# Fitting an antibody to a Kazal-like domain

How does an antibody grip a surface where charged side chains sit among prolines and aromatic rings? Burying a charge means stripping away its water, a cost that polar partners must repay, while nonpolar patches call for a close fit. Our target, a Kazal-like domain-containing protein from noctuid moths, poses both problems.

Target: MDYKLVFFVALMMSSAMSVPRGPSCPCPKIYMPVCAMVSNHKTTFNSMCEYQCEQNFVLHNGGTMELLYTGSRCQ

Starting antibody Fv: VH: QVQLQQSGAELVKPGASVKLSCKASGYIFKDDPMQWVKQRPGQGLEWIGEIWPRRGSANYNQKFKGKATLTVDTSSSTAYMQLSSLTSEDSAVYYCANDYEDSGYWGQGTTLTVSS VL: DVVMTQTPLSLPVSLGDQASISCRSSQSLQFSIGIDLLHWYLQKPGQSPKLLIYKASNRASGVPDRFSGSGSGTDFTLKISRVEAEDLGVYFCSQGLFPPVTFGGGTKLEIK

Structure prediction before any mutation:
């Protein structure tokens, strides 16, 4: 089955929402923290992968994301 | 200090559902995924999945899709796992665990017994 | 899924002996140079698993230095230089690089 066709059908079935409920975003289990500003809240992520997973969710829902630094938890 | 306190033992009949809980303290619950692990008596460990509390999203081991449903209540720092359509194969000890830094804390486990 | 093969399944020892446990993965667990996402746990009787070694060779907080982890890629070893009574239980390796997280079958360390 074509991936694009399967994805498109799922979207058409979700009449109340324009974005599929597929928030699965698996990441390697590693602690290499990054600090970001997520809609006015400093937030530590365990890795860049976890930050990128959250970014998709936040931006789609109209929030903001800004990477502040890597290498440590938020102060 | 990090603590994960799990709900008490459950004895249930086949075909029923059960909802297990894991209350977290000592860290920022929203910032760290909660893991769930199954251990059958005398057997190894199986990863069920994880849930990110902030967005409420879960990643599942394919083996447990349709069996387990992971949810959170961020206001009470509690993670939940519902197991449905229970069979004797679901009898096990279930653990919650986090990835807080490189430490990985585990709850005390909840024993589930599925018996006719 | 990444298959984690652990040997031996049972390891009878005398107190004071050296013990060695092997864990082999079906895929490389190297995340980057010097970082392998292979972890070791000890489950003592009646207890939940507790982290012993993380990222192949790093001792968790409070773990005695008689425990050491080594290896990279697909082959990993846990060594106990002088077994004490408190070391008895089941040892598990796990990998965290590729979802789903998978575990070795366990090695029961027990007295002869």
């Amino acid at each position: 089955m074509d991936y694009k066709l399967v994805f498109f059908v799922a979207l058409m079935m979700s009449s109340a929402m324009s974005v599929p409920r597929g928030p699965s975003c698996p990441c390697p289990k590693i602690y290499m923290p990054v600090c970001a500003m997520v809609s006015n809240h400093k937030t530590t992520f365990n890795s860049m992968c976890e930050y990128q997973c959250e970014q998709n969710f936040v931006l789609h829902n109209g929030g903001t994301m800004e990477l502040l630094y890597t290498g440590s938890r938020c102060q | 200090q990090v603590q994960l306190q799990q709900s008490g033992a459950e004895l249930v009949k086949p075909g029923a559902s059960v909802k297990l809980s894991c209350k977290a303290s000592g860290y920022i619950f929203k910032d760290d995924p909660m893991q769930w692990v199954k251990q059958r008596p005398g057997q190894g460990l199986e990863w069920i999945g994880e849930i990110w509390p902030r967005r409420g999203s879960a990643n599942y081991n394919q083996k447990f899709k349709g069996k387990a449903t992971l949810t959170v209540d961020t206001s009470s720092s509690t993670a939940y796992m519902q197991l449905s359509s229970l069979t004797s194969e679901d009898s096990a000890v279930y653990y919650c665990a986090n990835d807080y830094e490189d430490s990985g804390y585990w709850g005390q486990g909840t024993t589930l017994t599925v018996s006719s | 899924d990444v298959v984690m093969t652990q040997t031996p399944l049972s390891l009878p020892v005398s107190l004071g002996d050296q013990a060695s446990i092997s864990c082999r993965s079906s895929q490389s667990l190297q995340f980057s140079i010097g970082i392998d996402l292979l972890h070791w746990y000890l489950q003592k009787p009646g207890q939940s698993p507790k982290l012993l070694i993380y990222k192949a060779s790093n001792r968790a907080s409070g773990v005695p230095d008689r425990f050491s982890g080594s290896g990279s890629g697909t082959d990993f070893t846990l060594k106990i230089s002088r077994v004490e009574a408190e070391d008895l239980g089941v040892y598990f390796c796990s990998q965290g690089l590729f979802p789903p997280v998978t575990f070795g079958g366990g090695t029961k360390l027990e007295i002869k």

Nothing here was measured: every structure and outcome comes from computational prediction. Numbering is sequential along each chain, and antibody residues are marked heavy or light. Each variant is built on and compared with the reference, the best design so far.

## 1. Heavy 55 and 58

Q: What do heavy Arg55Ile and Ala58Thr do?

A: The pair is computed to be favorable. Arg55, in CDR-H2, forms a salt bridge with target Glu54 and rests against target Phe57. Isoleucine gives up the bridge but packs against both, so this helix face may suit a nonpolar partner. Heavy 58 only grazes target Ser24 either way. Elsewhere, heavy Pro33 meets target Glu50, and heavy Gln35 loses its hydrogen bond to target Lys29. Both substitutions enter the reference.

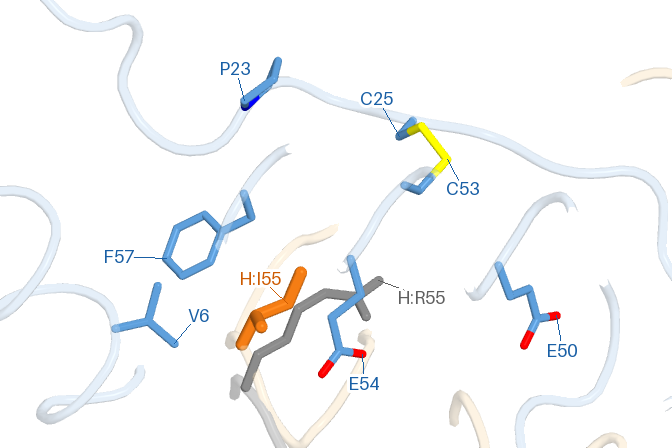
Heavy Arg55Ile near target Glu54 and Phe57, with the old side chain gray, the new one orange and target residues blue. Dashes in these pictures mark polar contacts in a single prediction; the text follows the consensus of the predictions, so the two can differ.

## 2. Heavy 57 and light 96

Q: How do heavy Ser57Gly and light Gly96Ser fare?

A: They come out far behind in the prediction, with no reliable pose. In the reference, Ser57 brushes target Gly22 and Pro23, and Gly96 makes a backbone-to-backbone hydrogen bond with target Lys29. Exchanging glycines can alter loop flexibility, but the contacts do not explain this result.

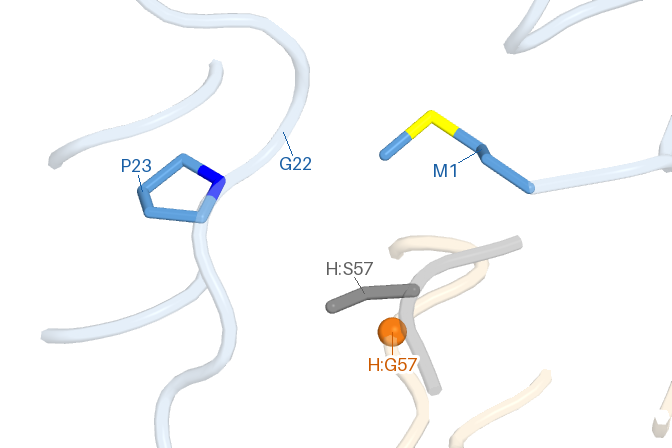
Heavy Ser57Gly, overlaid on the reference pose, near target Gly22 and Pro23.

## 3. Heavy 55 and light 31

Q: What about heavy Ile55Tyr with light Phe31Arg?

A: This is computed to be strongly unfavorable, and the placement becomes uncertain. Phe31, in CDR-L1, lies against target Pro28, Ile30 and Met32, probably a poor home for arginine's charge. Tyrosine may also be too bulky for the helix contact.

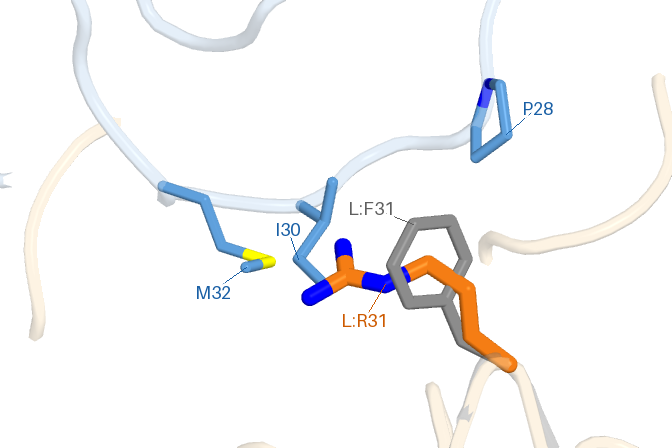
Light Phe31Arg, overlaid on the reference pose, beside target Pro28, Ile30 and Met32.

## 4. Heavy 54 and 58

Q: What follows from heavy Arg54Lys and Thr58Glu?

A: The variant falls far behind in the prediction and has no dependable pose. Arg54 packs and pairs with target Glu54; lysine keeps the charge but lacks arginine's flat, hydrogen-bonding tip. Glu58 adds a charge where threonine scarcely reaches target Ser24. Either could matter.

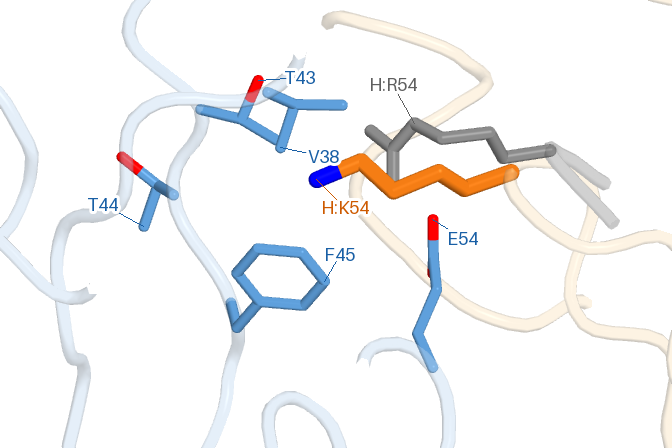
Heavy Arg54Lys, overlaid on the reference pose, near target Thr43 and Glu54.

## 5. Light 37 and 96

Q: How does the interface take light Leu37Pro and Gly96Asp?

A: The computed effect is strongly unfavorable, leaving no trustworthy complex. Leu37 normally touches target Ile30. Proline could distort that part of the antibody, while aspartate may crowd the backbone contact with target Lys29.

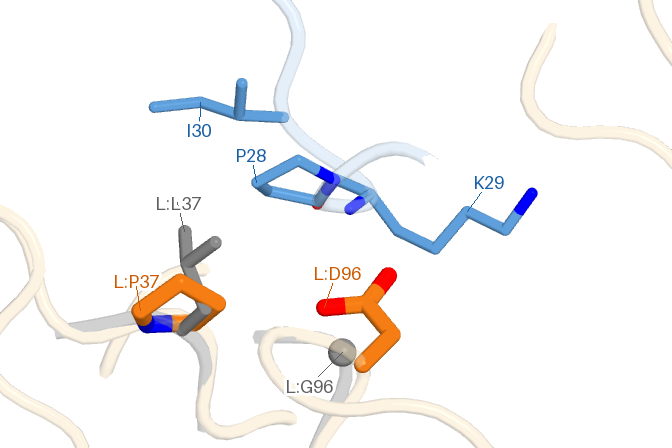
Light Leu37Pro and Gly96Asp, overlaid on the reference pose, beside target Pro28, Lys29 and Ile30.

## 6. Heavy 55 and light 31

Q: And heavy Ile55Asn with light Phe31Trp?

A: These also land far behind in the prediction, without a convincing pose. Asparagine offers target Phe57 less nonpolar surface, and tryptophan may overfill the space by target Pro28, Ile30 and Met32.

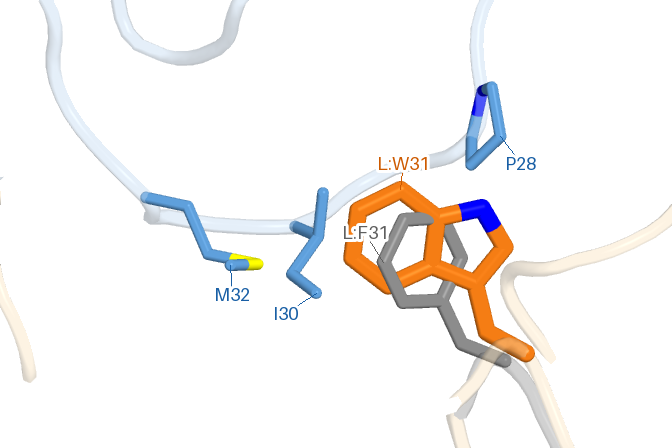
Light Phe31Trp, overlaid on the reference pose, near target Pro28, Ile30 and Met32.

## 7. Heavy 50 and light 101

Q: What happens with heavy Glu50Lys and light Val101Phe?

A: The prediction is about level, so the reference stays. Heavy 50 loses its salt bridge to target Lys29, and heavy Pro33 and Trp52 lose some packing. However, Phe101 covers target Pro28 as well as Lys29, and heavy Asp99 now packs against that lysine. These gains may offset the losses.

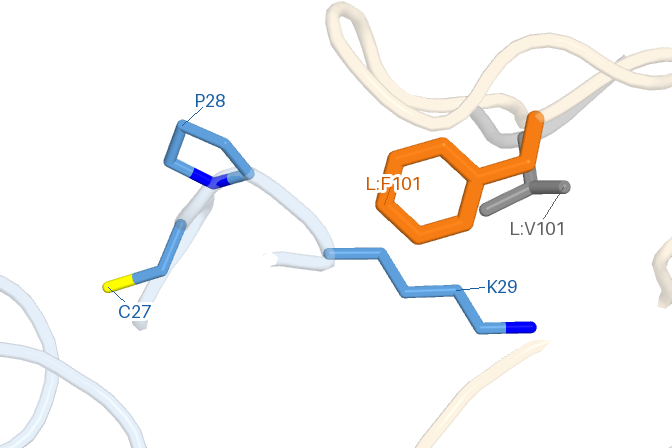
Light Val101Phe beside target Cys27, Pro28 and Lys29.

## 8. Heavy 56 and light 97

Q: Where do heavy Gly56Val and light Leu97His lead?

A: They are computed to be very unfavorable, with the pose unresolved. Gly56 has no consistent target contact, though valine could strain its loop. Histidine puts a polar ring where leucine meets target Pro28.

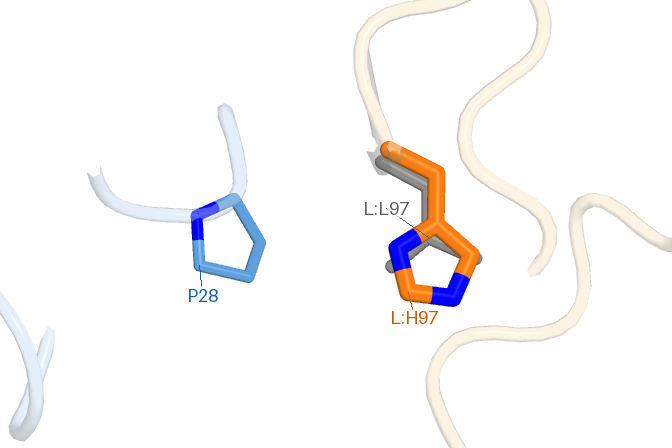
Light Leu97His, overlaid on the reference pose, next to target Pro28.

## 9. Light 31 and 97

Q: How about light Phe31Leu and Leu97Tyr?

A: The pair trails by a wide margin in the prediction, and no clear pose emerges. Both original residues touch target Pro28. Shrinking one and enlarging the other plausibly spoils their fit, even though both replacements can make nonpolar contacts.

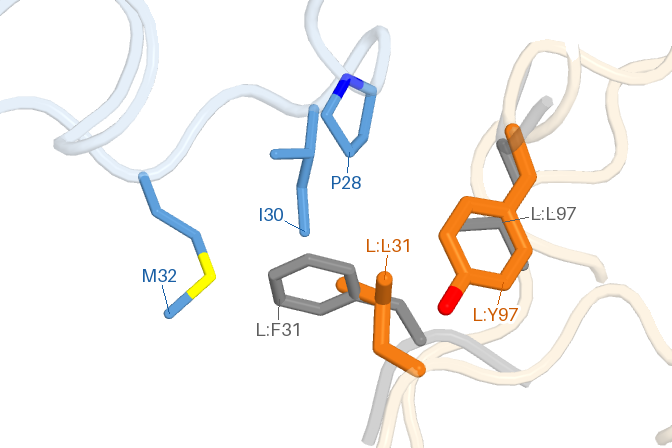
Light Phe31Leu and Leu97Tyr, overlaid on the reference pose, near target Pro28, Ile30 and Met32.

## 10. Heavy 99 and 101

Q: What comes of heavy Asp99Lys and Glu101Ala in CDR-H3?

A: They are computed to be highly unfavorable and yield no credible pose. Asp99 pairs with target Lys29, which a lysine would probably repel. Alanine is too short to reproduce Glu101's packing on target Tyr31 and cannot form its salt bridge with target Arg73.

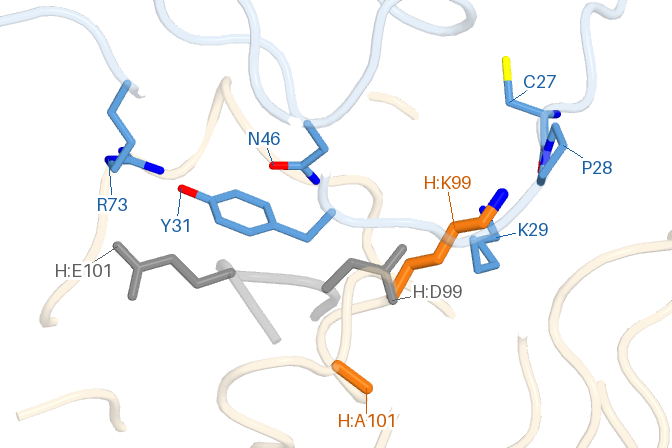
Heavy Asp99Lys and Glu101Ala, overlaid on the reference pose, near target Lys29, Tyr31 and Arg73.

## 11. Heavy 31 and 52

Q: How do heavy Asp31Glu and Trp52Tyr compare?

A: They come out ahead in the prediction. Asp31 hardly reaches the target, whereas the longer glutamate packs on target Thr44, hydrogen-bonds to its backbone and pairs with target Arg73. Tyr52 gives up tryptophan's packing on target Cys27 and Cys53 but keeps it on target Glu50, adding a hydrogen bond there. Heavy Pro33 loses its contact. Both substitutions are carried forward.

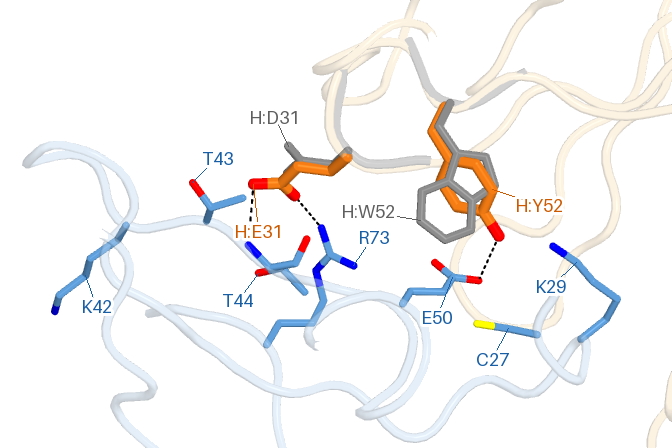
Heavy Asp31Glu and Trp52Tyr near target Thr44, Glu50 and Arg73.

## 12. Heavy 54 and 59

Q: What is the effect of heavy Arg54Gln and Asn59Val?

A: It is computed to be strongly unfavorable. Gln54 hydrogen-bonds to target Thr43 but loses the salt bridge with target Glu54. Val59 still touches target Pro26, but lacks asparagine's hydrogen bonds to target Ser24 and the Cys25 backbone. A new backbone bond from heavy Thr58 to target Ser24 apparently cannot compensate.

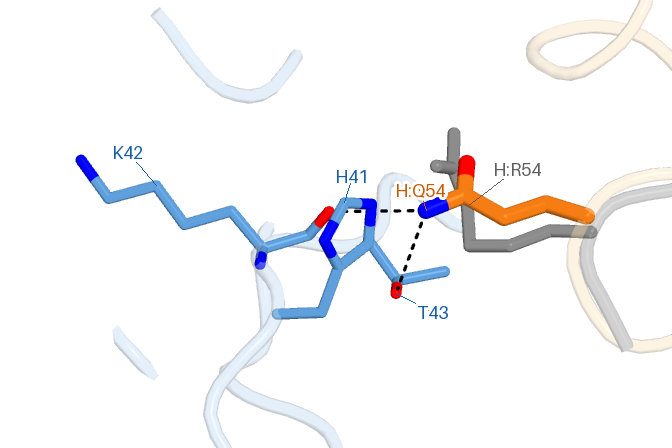
Heavy Arg54Gln near target Lys42 and Thr43, with the old binder laid onto the new pose.

## 13. Heavy 31 and light 31

Q: What do heavy Glu31Asp and light Phe31Tyr change?

A: The pair is computed to be roughly neutral and is not kept. Tyrosine preserves the packing on target Pro28, Ile30 and Met32. Aspartate loses the bonds to target Thr44 and Arg73, hinting that Tyr52 may have mattered more in variant 11.

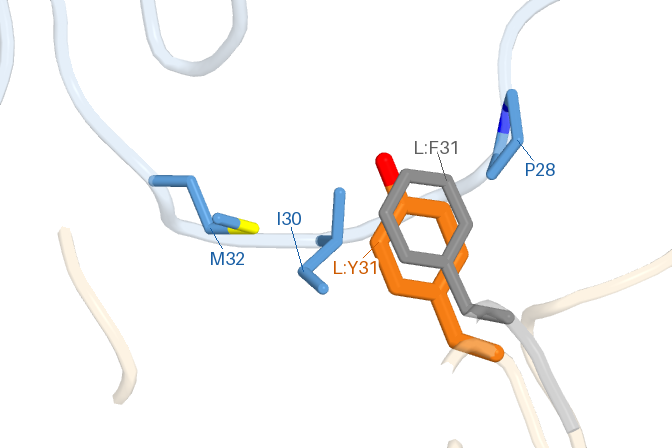
Light Phe31Tyr against target Pro28, Ile30 and Met32.

## 14. Heavy 35 and 101

Q: How do heavy Gln35Asn and Glu101Met perform?

A: This variant moves ahead in the prediction. Asn35 hydrogen-bonds to target Lys29, which glutamine only skims in the reference. Met101 drops the salt bridge with target Arg73 but still packs on it and target Tyr31, suggesting that reach matters more than charge here. Heavy Asp99 gains packing on target Lys29, though it sits near the like-charged target Glu50. Both substitutions join the reference.

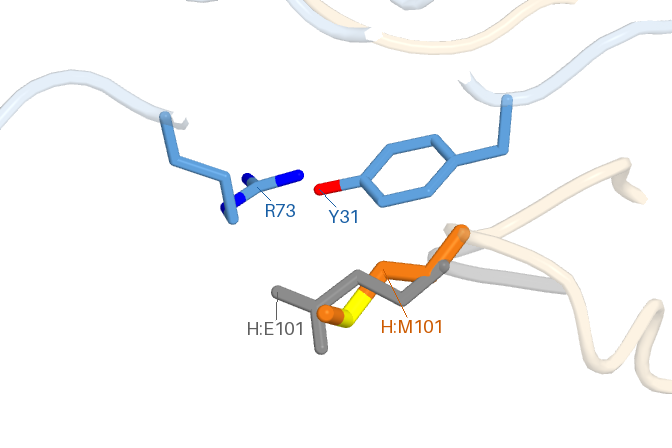
Heavy Glu101Met beside target Tyr31 and Arg73.

## 15. Heavy 31 and 99

Q: What about heavy Glu31Arg and Asp99Thr?

A: The computed outcome is sharply unfavorable, with no secure pose. Arginine would face target Arg73 with a like charge. Threonine removes the clash of charges with target Glu50, but also the salt bridge with target Lys29, which may be worth more.

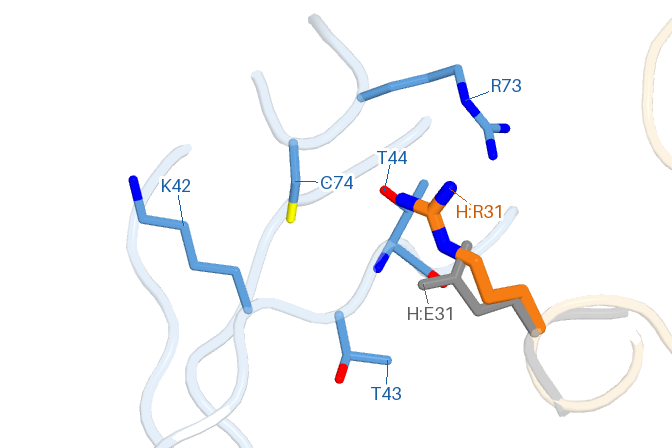
Heavy Glu31Arg, overlaid on the reference pose, near target Thr44 and Arg73.

## 16. Heavy 31 and light 96

Q: What results from heavy Glu31Asp with light Gly96Ser?

A: The prediction is essentially a tie, and the reference stands. Asp31 again loses glutamate's contacts. Ser96 keeps the backbone bond to target Lys29 and adds packing and further hydrogen bonding there. Serine is tolerated in this setting, which points toward heavy Ser57Gly as the trouble in variant 2, without proving it.

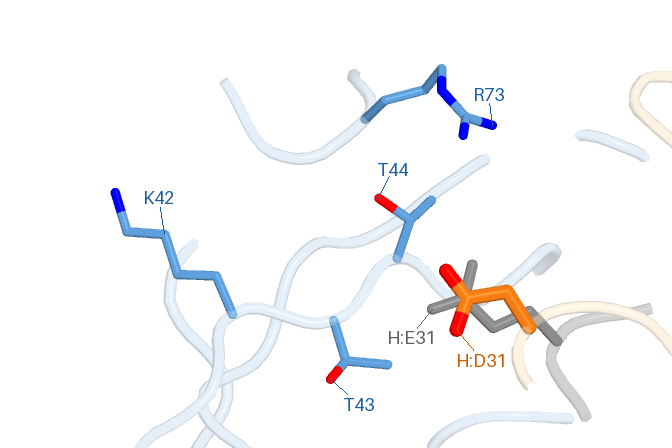
Heavy Glu31Asp near target Thr43, Thr44 and Arg73.

## What this target wants

The best design is variant 14, far ahead of the start and with a confidently predicted interface. It carries heavy Asp31Glu, Gln35Asn, Trp52Tyr, Arg55Ile, Ala58Thr and Glu101Met.

Final design: VH: QVQLQQSGAELVKPGASVKLSCKASGYIFKEDPMNWVKQRPGQGLEWIGEIYPRIGSTNYNQKFKGKATLTVDTSSSTAYMQLSSLTSEDSAVYYCANDYMDSGYWGQGTTLTVSS VL: DVVMTQTPLSLPVSLGDQASISCRSSQSLQFSIGIDLLHWYLQKPGQSPKLLIYKASNRASGVPDRFSGSGSGTDFTLKISRVEAEDLGVYFCSQGLFPPVTFGGGTKLEIK

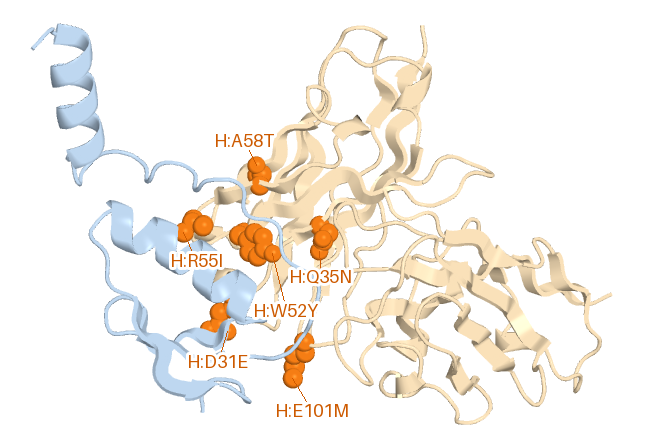
The final complex, target pale blue and binder pale orange, with side chains that differ from the start as orange spheres.

Because substitutions came in pairs, preferences at single positions are inferences. Around target Lys29, the predictions favor aspartate at heavy 99, asparagine at heavy 35 and a small residue at light 96. The salt bridge from heavy Glu50 appears negotiable.

On the target helix, they favor heavy Tyr52 for target Glu50, heavy Arg54 for target Glu54 and the nonpolar heavy Ile55 for target Phe57. Heavy Asn59 supplies hydrogen bonds along the target Ser24–Pro26 loop.

The nonpolar patch of target Pro28, Ile30 and Met32 suits phenylalanine or tyrosine at light 31, supported by leucines at light 37 and 97. Near target Arg73, the predictions favor a long side chain such as methionine at heavy 101 and either acid at heavy 31.

They argue against positive charge at heavy 31 or 99, removing the polar partners at heavy 54 and 59, and reshaping the light chain's nonpolar patch.